User: The target is a transcriptional regulator from Corynebacterium, possibly just one domain of it: MSRNHTREKFRKVRIDPGVIDQACTNLGLGDDKLGAKLRRSQTTIRQWRKGDTVPTASDLVRLQFLTGRPYSTMLICEDGGDDTDQVA
The starting minibinder has 82 residues: MEEEFEEILREEGFSEEEIMEFESFLEIIELAESEPPKTALRLLKNMQKAIKSFPPKLRRVLKKILDEAYKKVEKKIKEEEQ

This is the structural model for those sequences.
Amino acid sequence: MSRNHTREKFRKVRIDPGVIDQACTNLGLGDDKLGAKLRRSQTTIRQWRKGDTVPTASDLVRLQFLTGRPYSTMLICEDGGDDTDQVA
Amino acid sequence: MEEEFEEILREEGFSEEEIMEFESFLEIIELAESEPPKTALRLLKNMQKAIKSFPPKLRRVLKKILDEAYKKVEKKIKEEEQ
């Protein structure tokens, strides 16, 4: 049984919000317009920024293309205590 | 729609991950081509950086598409300078 041991071992994965900032800057857009370009709501973009949700692999690849960031730099681990899968 | 295109890519030996990457690449190419030339060049430069870490077979195909996209943007820039 993989129980709640989030305080000790688990890490929360989230997008580096700087990736979203870079995408917006490269397109000259805010979150609402960025969402439209990616076929996502501005609420989804805001949730990514807050770390409430993690973008899908497809979302991350599109953001990678918009920013030129190395894929390995786009996600960050936080000591959040949530049972979230670590990006391998 | 895209299902037939995906089958062609599978027959060429691309993995499901590579197919997803290919499709995402084409989406951003289309986006770049709809932007002003300065923005398009910035995006193409970023895309070229991104594909450096891709598997070689996929990278070669994407690089060809990138080269054609650069030619289109450069042509637009020259036309605007007139």
Where do they meet?

Model: The binder's second and third helices and nearby loops cover a mostly helical site. Target L27, V61, F65 and L66 offer hydrophobic surface, while K37, R39 and R62 supply positive charge. All structures and binding outcomes here come from computation, not measurement.

User: Does M47F disrupt the binder's association with the target?

Model: Yes, predicted association is severely disrupted. M47, in the third helix, rests against target F65, but the mutant has no reliable placement. A rigid ring may not fit where flexible methionine does.

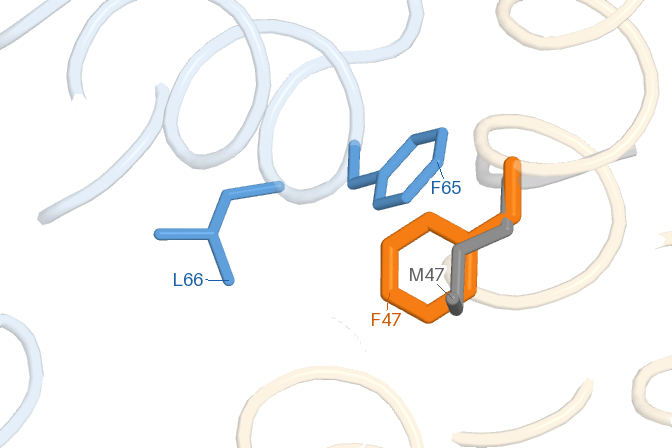
M47F beside target F65 and L66, with the old side chain gray, the new one orange and target residues blue. The close-ups each come from a single predicted structure, whose polar contacts are dashed; the description keeps to bonds found in a majority of the models.

User: If the I28L mutant were made, would it lose grip on the target?

Model: Yes, its modelled grip would loosen sharply. Both side chains touch target R62, F65 and L66 from the second helix, so the contacts don't explain the loss. Isoleucine's branching may fit better.

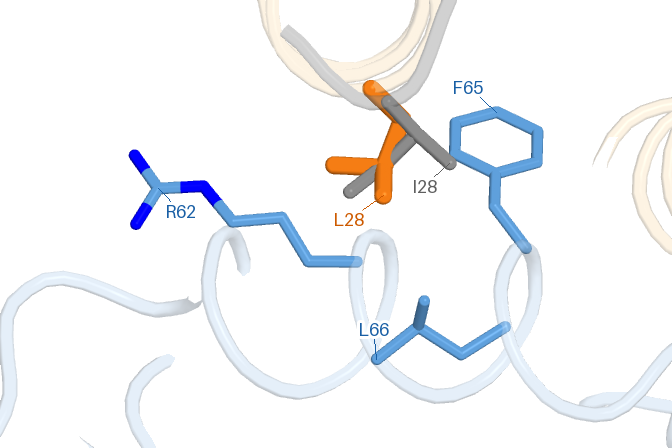
I28L with target R62, F65 and L66.

User: Could L43F cost the binder some of its grip?

Model: Yes, the predicted grip loosens greatly. L43, in the third helix, lies against target L27 and L66. With phenylalanine, no dependable binding arrangement emerges, which suggests crowding.

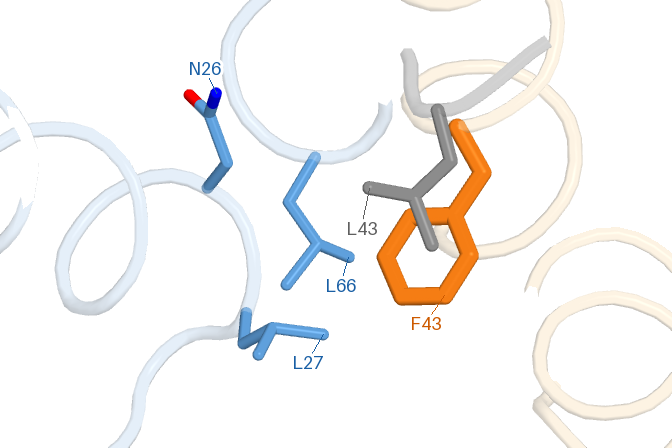
L43F with target N26, L27 and L66.

User: Say what F25Y does to the interaction.

Model: It loosens the computed interaction drastically. F25, in the second helix, meets target F65, whereas the mutant's position is uncertain. The added hydroxyl may be unwelcome in these nonpolar surroundings.

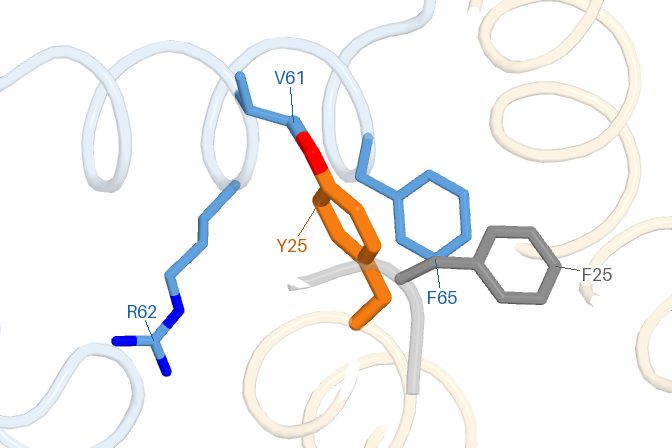
F25Y with target V61, R62 and F65.

User: How does K49E look for binding?

Model: Unremarkable, with predicted binding about unchanged. Either residue only grazes target G68 from the third helix, which probably explains why charge reversal matters so little. The starting design remains the baseline.

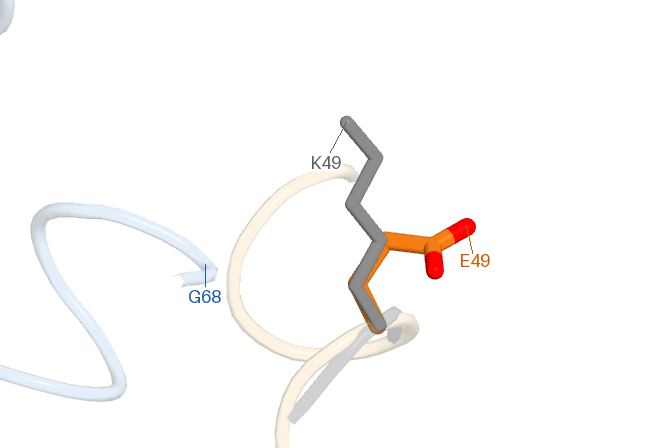
K49E near target G68.

User: Rate E27D+L43V+E74R as positive, negative, or null for affinity.

Model: Positive, by prediction, and this becomes the baseline. In the second helix, the shorter D27 keeps the salt bridges to target R39 and R62. V43 retains target L66 but gives up target L27. Position 74, in the fourth helix, has no lasting target contact either way. The contacts show no obvious gain, and no single mutation can take the credit.

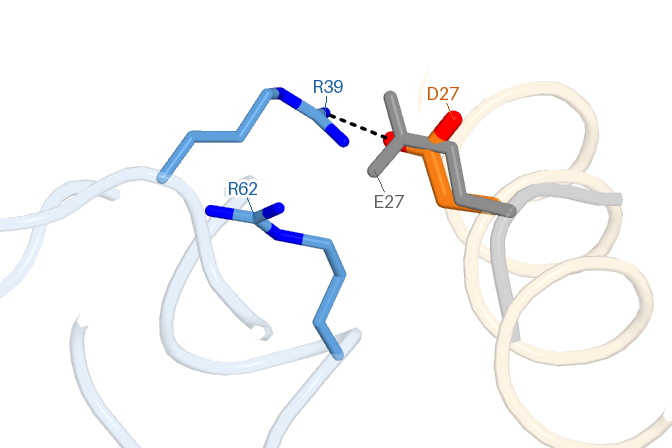
E27D with target R39 and R62.

User: Does E21I disrupt association?

Model: No, modelled association is essentially unaffected. Glutamate and isoleucine both lean on target V61 from the second helix, and the more hydrophobic option brings no clear benefit. E21 stays.

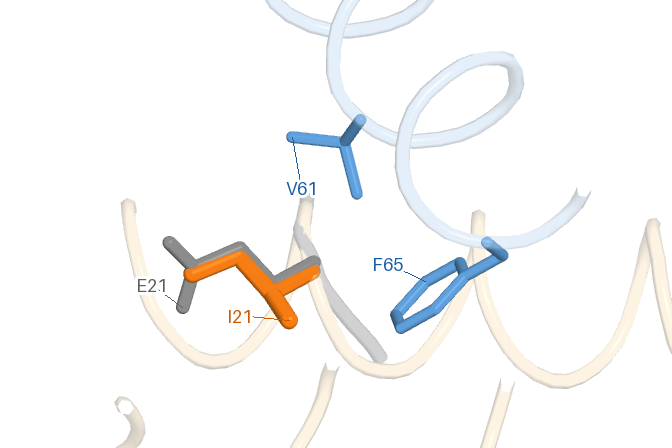
E21I with target V61 and F65.

User: Would an N46R mutant lose grip?

Model: Yes, its predicted grip would loosen considerably. N46, in the third helix, hydrogen-bonds to the backbone of target L66 and nestles against L66, T67 and G68. The mutant cannot be placed with confidence. Arginine is probably too long to reproduce that close fit.

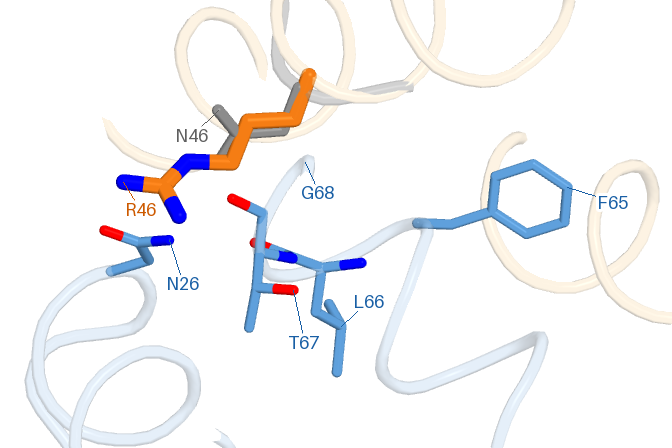
N46R laid onto the earlier design's pose, with target N26, F65, L66, T67 and G68.

User: Could A50V cost the binder some grip?

Model: No, the computed grip tightens. A50, in the third helix, touches target Q64 and F65. Valine keeps both and reaches G68, plausibly filling a little spare room. V50 joins the baseline.

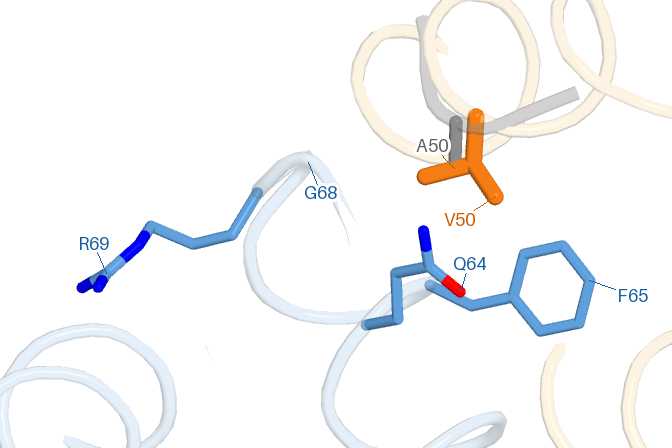
A50V with target Q64, F65, G68 and R69.

User: Say what D27Y+V50L+I51G does to the interaction.

Model: It loosens the predicted interaction greatly, and the binder docks differently. Y27 trades the salt bridges to target R39 and R62 for contact with F10, V13 and L75. L50 leaves target Q64, F65 and G68 for Y71, and G51 loses isoleucine's faint touch on F65. Lost charge, added bulk or a glycine-weakened third helix could each contribute.

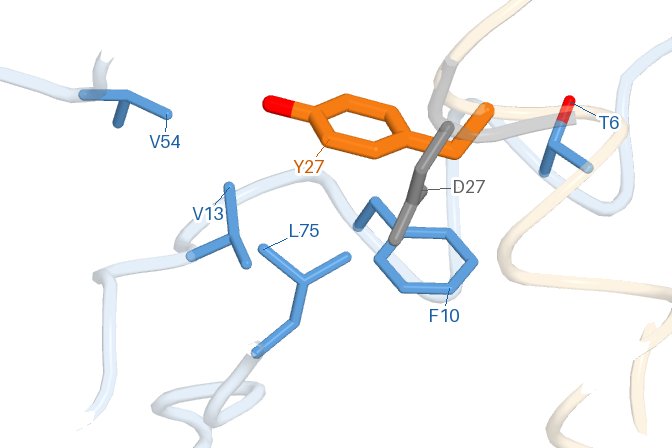
D27Y with the old binder laid onto the new pose, showing target T6, F10, V13, V54 and L75.

User: How does E21I look on the present baseline?

Model: Unremarkable, with modelled binding much the same. Here E21 only brushes target V61 and F65. Isoleucine sits more fully against V61, and binder S24 gains contact with target R62, yet no clear advantage follows. E21 stays.

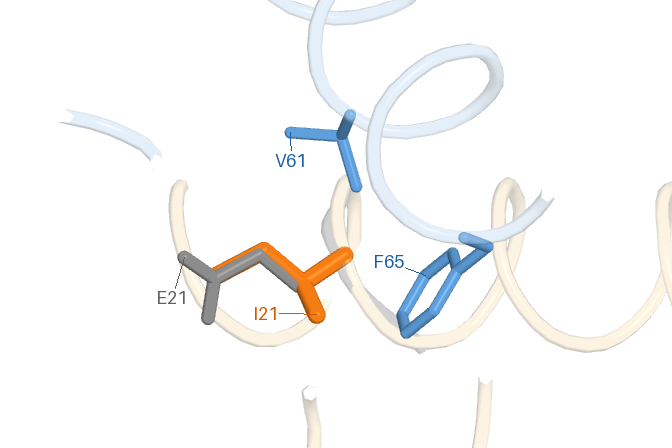
E21I beside target V61 and F65.

User: Rate V43F+V50R+F54Y for affinity.

Model: Strongly negative, in the prediction. In the baseline, V43 touches target L66, V50 meets Q64, F65 and G68, and the loop residue F54 lies against F65. The mutant finds no convincing placement. Phenylalanine at 43 is poorly tolerated on the starting design and may suffice to explain this, though the effects can't be separated.

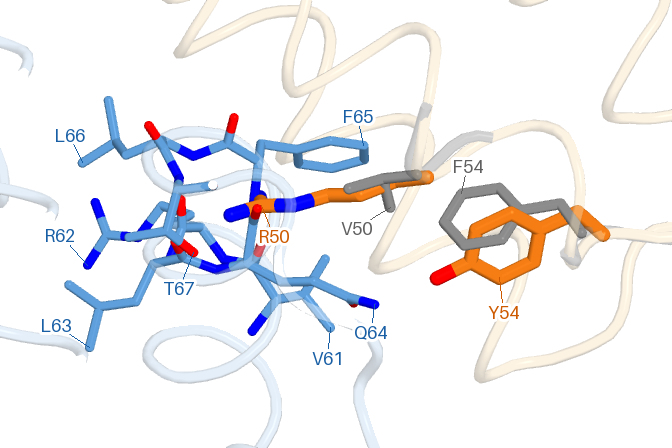
V50R and F54Y laid onto the earlier design's pose, with target residues V61 through T67.

User: Does D27N disrupt association?

Model: Yes, predicted association is badly disrupted. D27 pairs with target R39 and R62, while the mutant has no trustworthy docking. Asparagine is about the same size but neutral, so the negative charge is probably what counts.

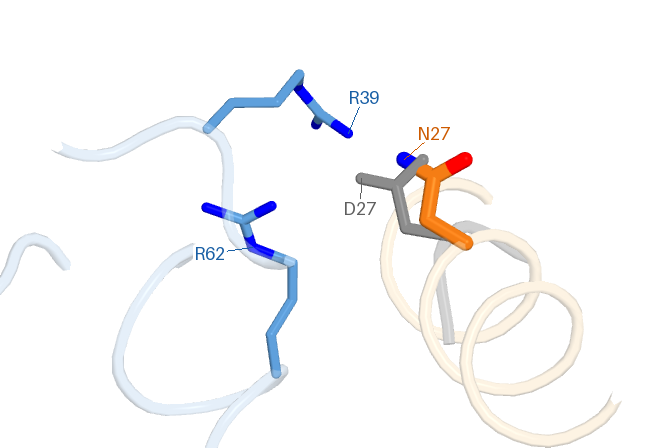
D27N laid onto the earlier design's pose, with target R39 and R62.

User: Would an S24A mutant lose grip?

Model: No, its computed grip stays about the same. In the baseline, S24 on the second helix hydrogen-bonds to target S58 and touches V61. Alanine loses the bond, keeps V61 and adds R62. The bond appears dispensable, but with no gain, S24 stays.

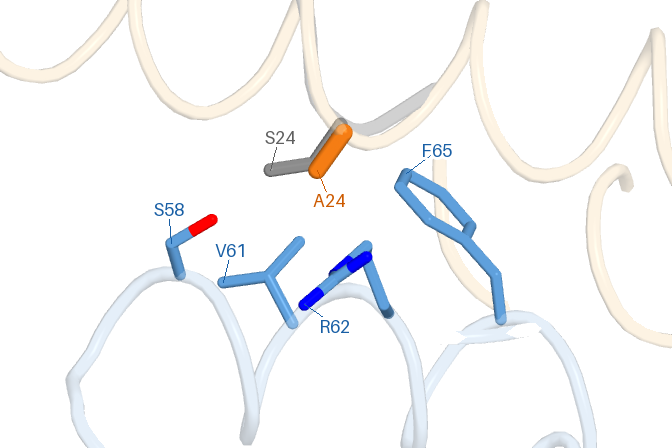
S24A with target S58, V61, R62 and F65.

User: Could S24A+T39V+E81D cost some grip?

Model: No, the predicted grip stays roughly as before. A24 again gives up the bond to target S58 while retaining V61. In the third helix, V39 touches target L27 just as the similarly shaped threonine does. Position 81, near the binder's end, makes no steady contact with either side chain. None is carried forward.

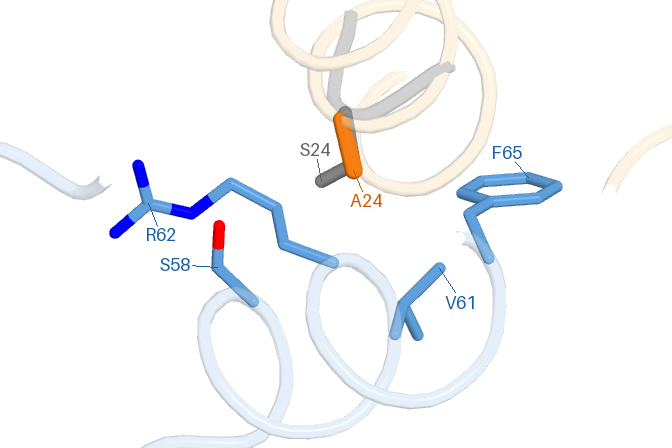
S24A beside target S58, V61, R62 and F65.

User: Say what E35D does to the interaction.

Model: It loosens the modelled interaction. This loop residue keeps its salt bridge to target K37, but binder D27 loses its bridge to target R62, and binder L31 loses target L27 and L66. The shorter side chain may shift the binder as it reaches for the lysine.

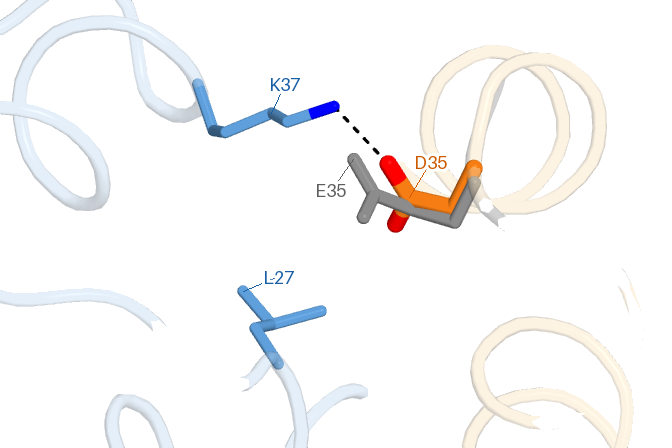
E35D with target L27 and K37.

User: How does L31Q look for binding?

Model: Very poor; predicted binding deteriorates sharply. L31, in the second helix, sits against target L27, K37 and L66, while the mutant's placement is unresolved. A polar amide is likely a poor substitute amid the leucines and lysine's hydrocarbon stem.

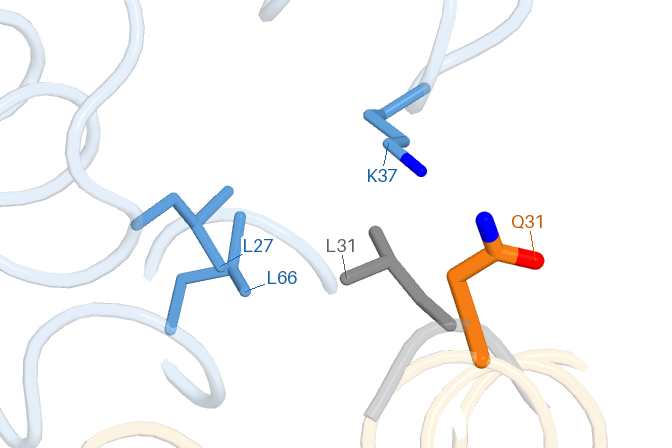
L31Q laid onto the earlier design's pose, with target L27, K37 and L66.

User: Rate R42L for affinity.

Model: Null, as far as the prediction shows. R42, in the third helix, touches target N26 and hydrogen-bonds to its backbone. Leucine keeps only the contact, so the bond seems to add little. R42 stays.

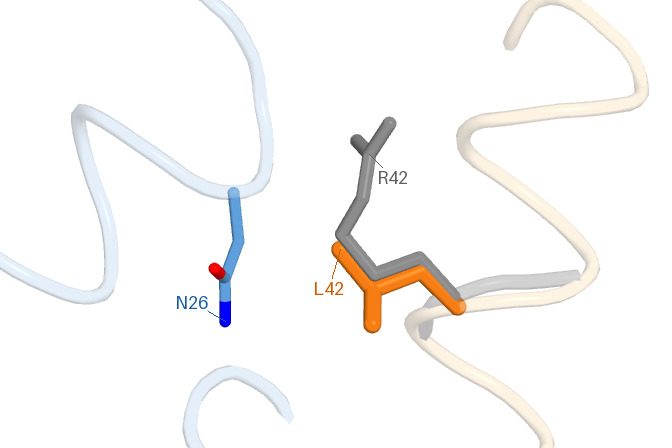
R42L with target N26.

User: Which design comes out best?

Model: The baseline carrying E27D+L43V+A50V+E74R, which has a confidently modelled interface and better predicted binding than the start: MEEEFEEILREEGFSEEEIMEFESFLDIIELAESEPPKTALRVLKNMQKVIKSFPPKLRRVLKKILDEAYKKVRKKIKEEEQ

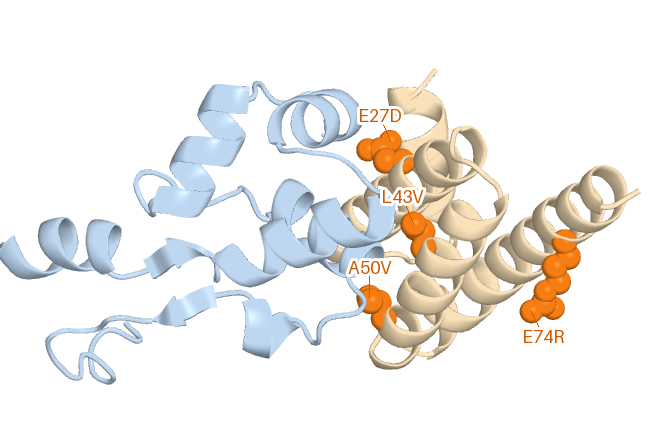
The final complex, with the target pale blue, the binder pale orange and side chains that differ from the start as orange spheres.

User: What does this target want from a binder?

Model: The predictions favor closely fitted hydrophobic side chains around target F65 and L66: binder F25, I28, L31, M47, valine or leucine at 43, and valine over alanine at 50. Binder M20 and F54 also line the interface, though neither is changed alone here.

Beside that patch, they favor an acid at binder 27 facing target R39 and R62, glutamate's reach at 35 for target K37, and a compact asparagine at 46 bonding to the backbone of target L66. Binder positions 21, 24, 39, 42 and 49 tolerate the substitutions tried.

The changes to avoid, by these predictions, are phenylalanine at 43 or 47, added polarity at 25 or 31, a neutral residue at 27, aspartate at 35, arginine at 46, and even the seemingly mild swap to leucine at 28.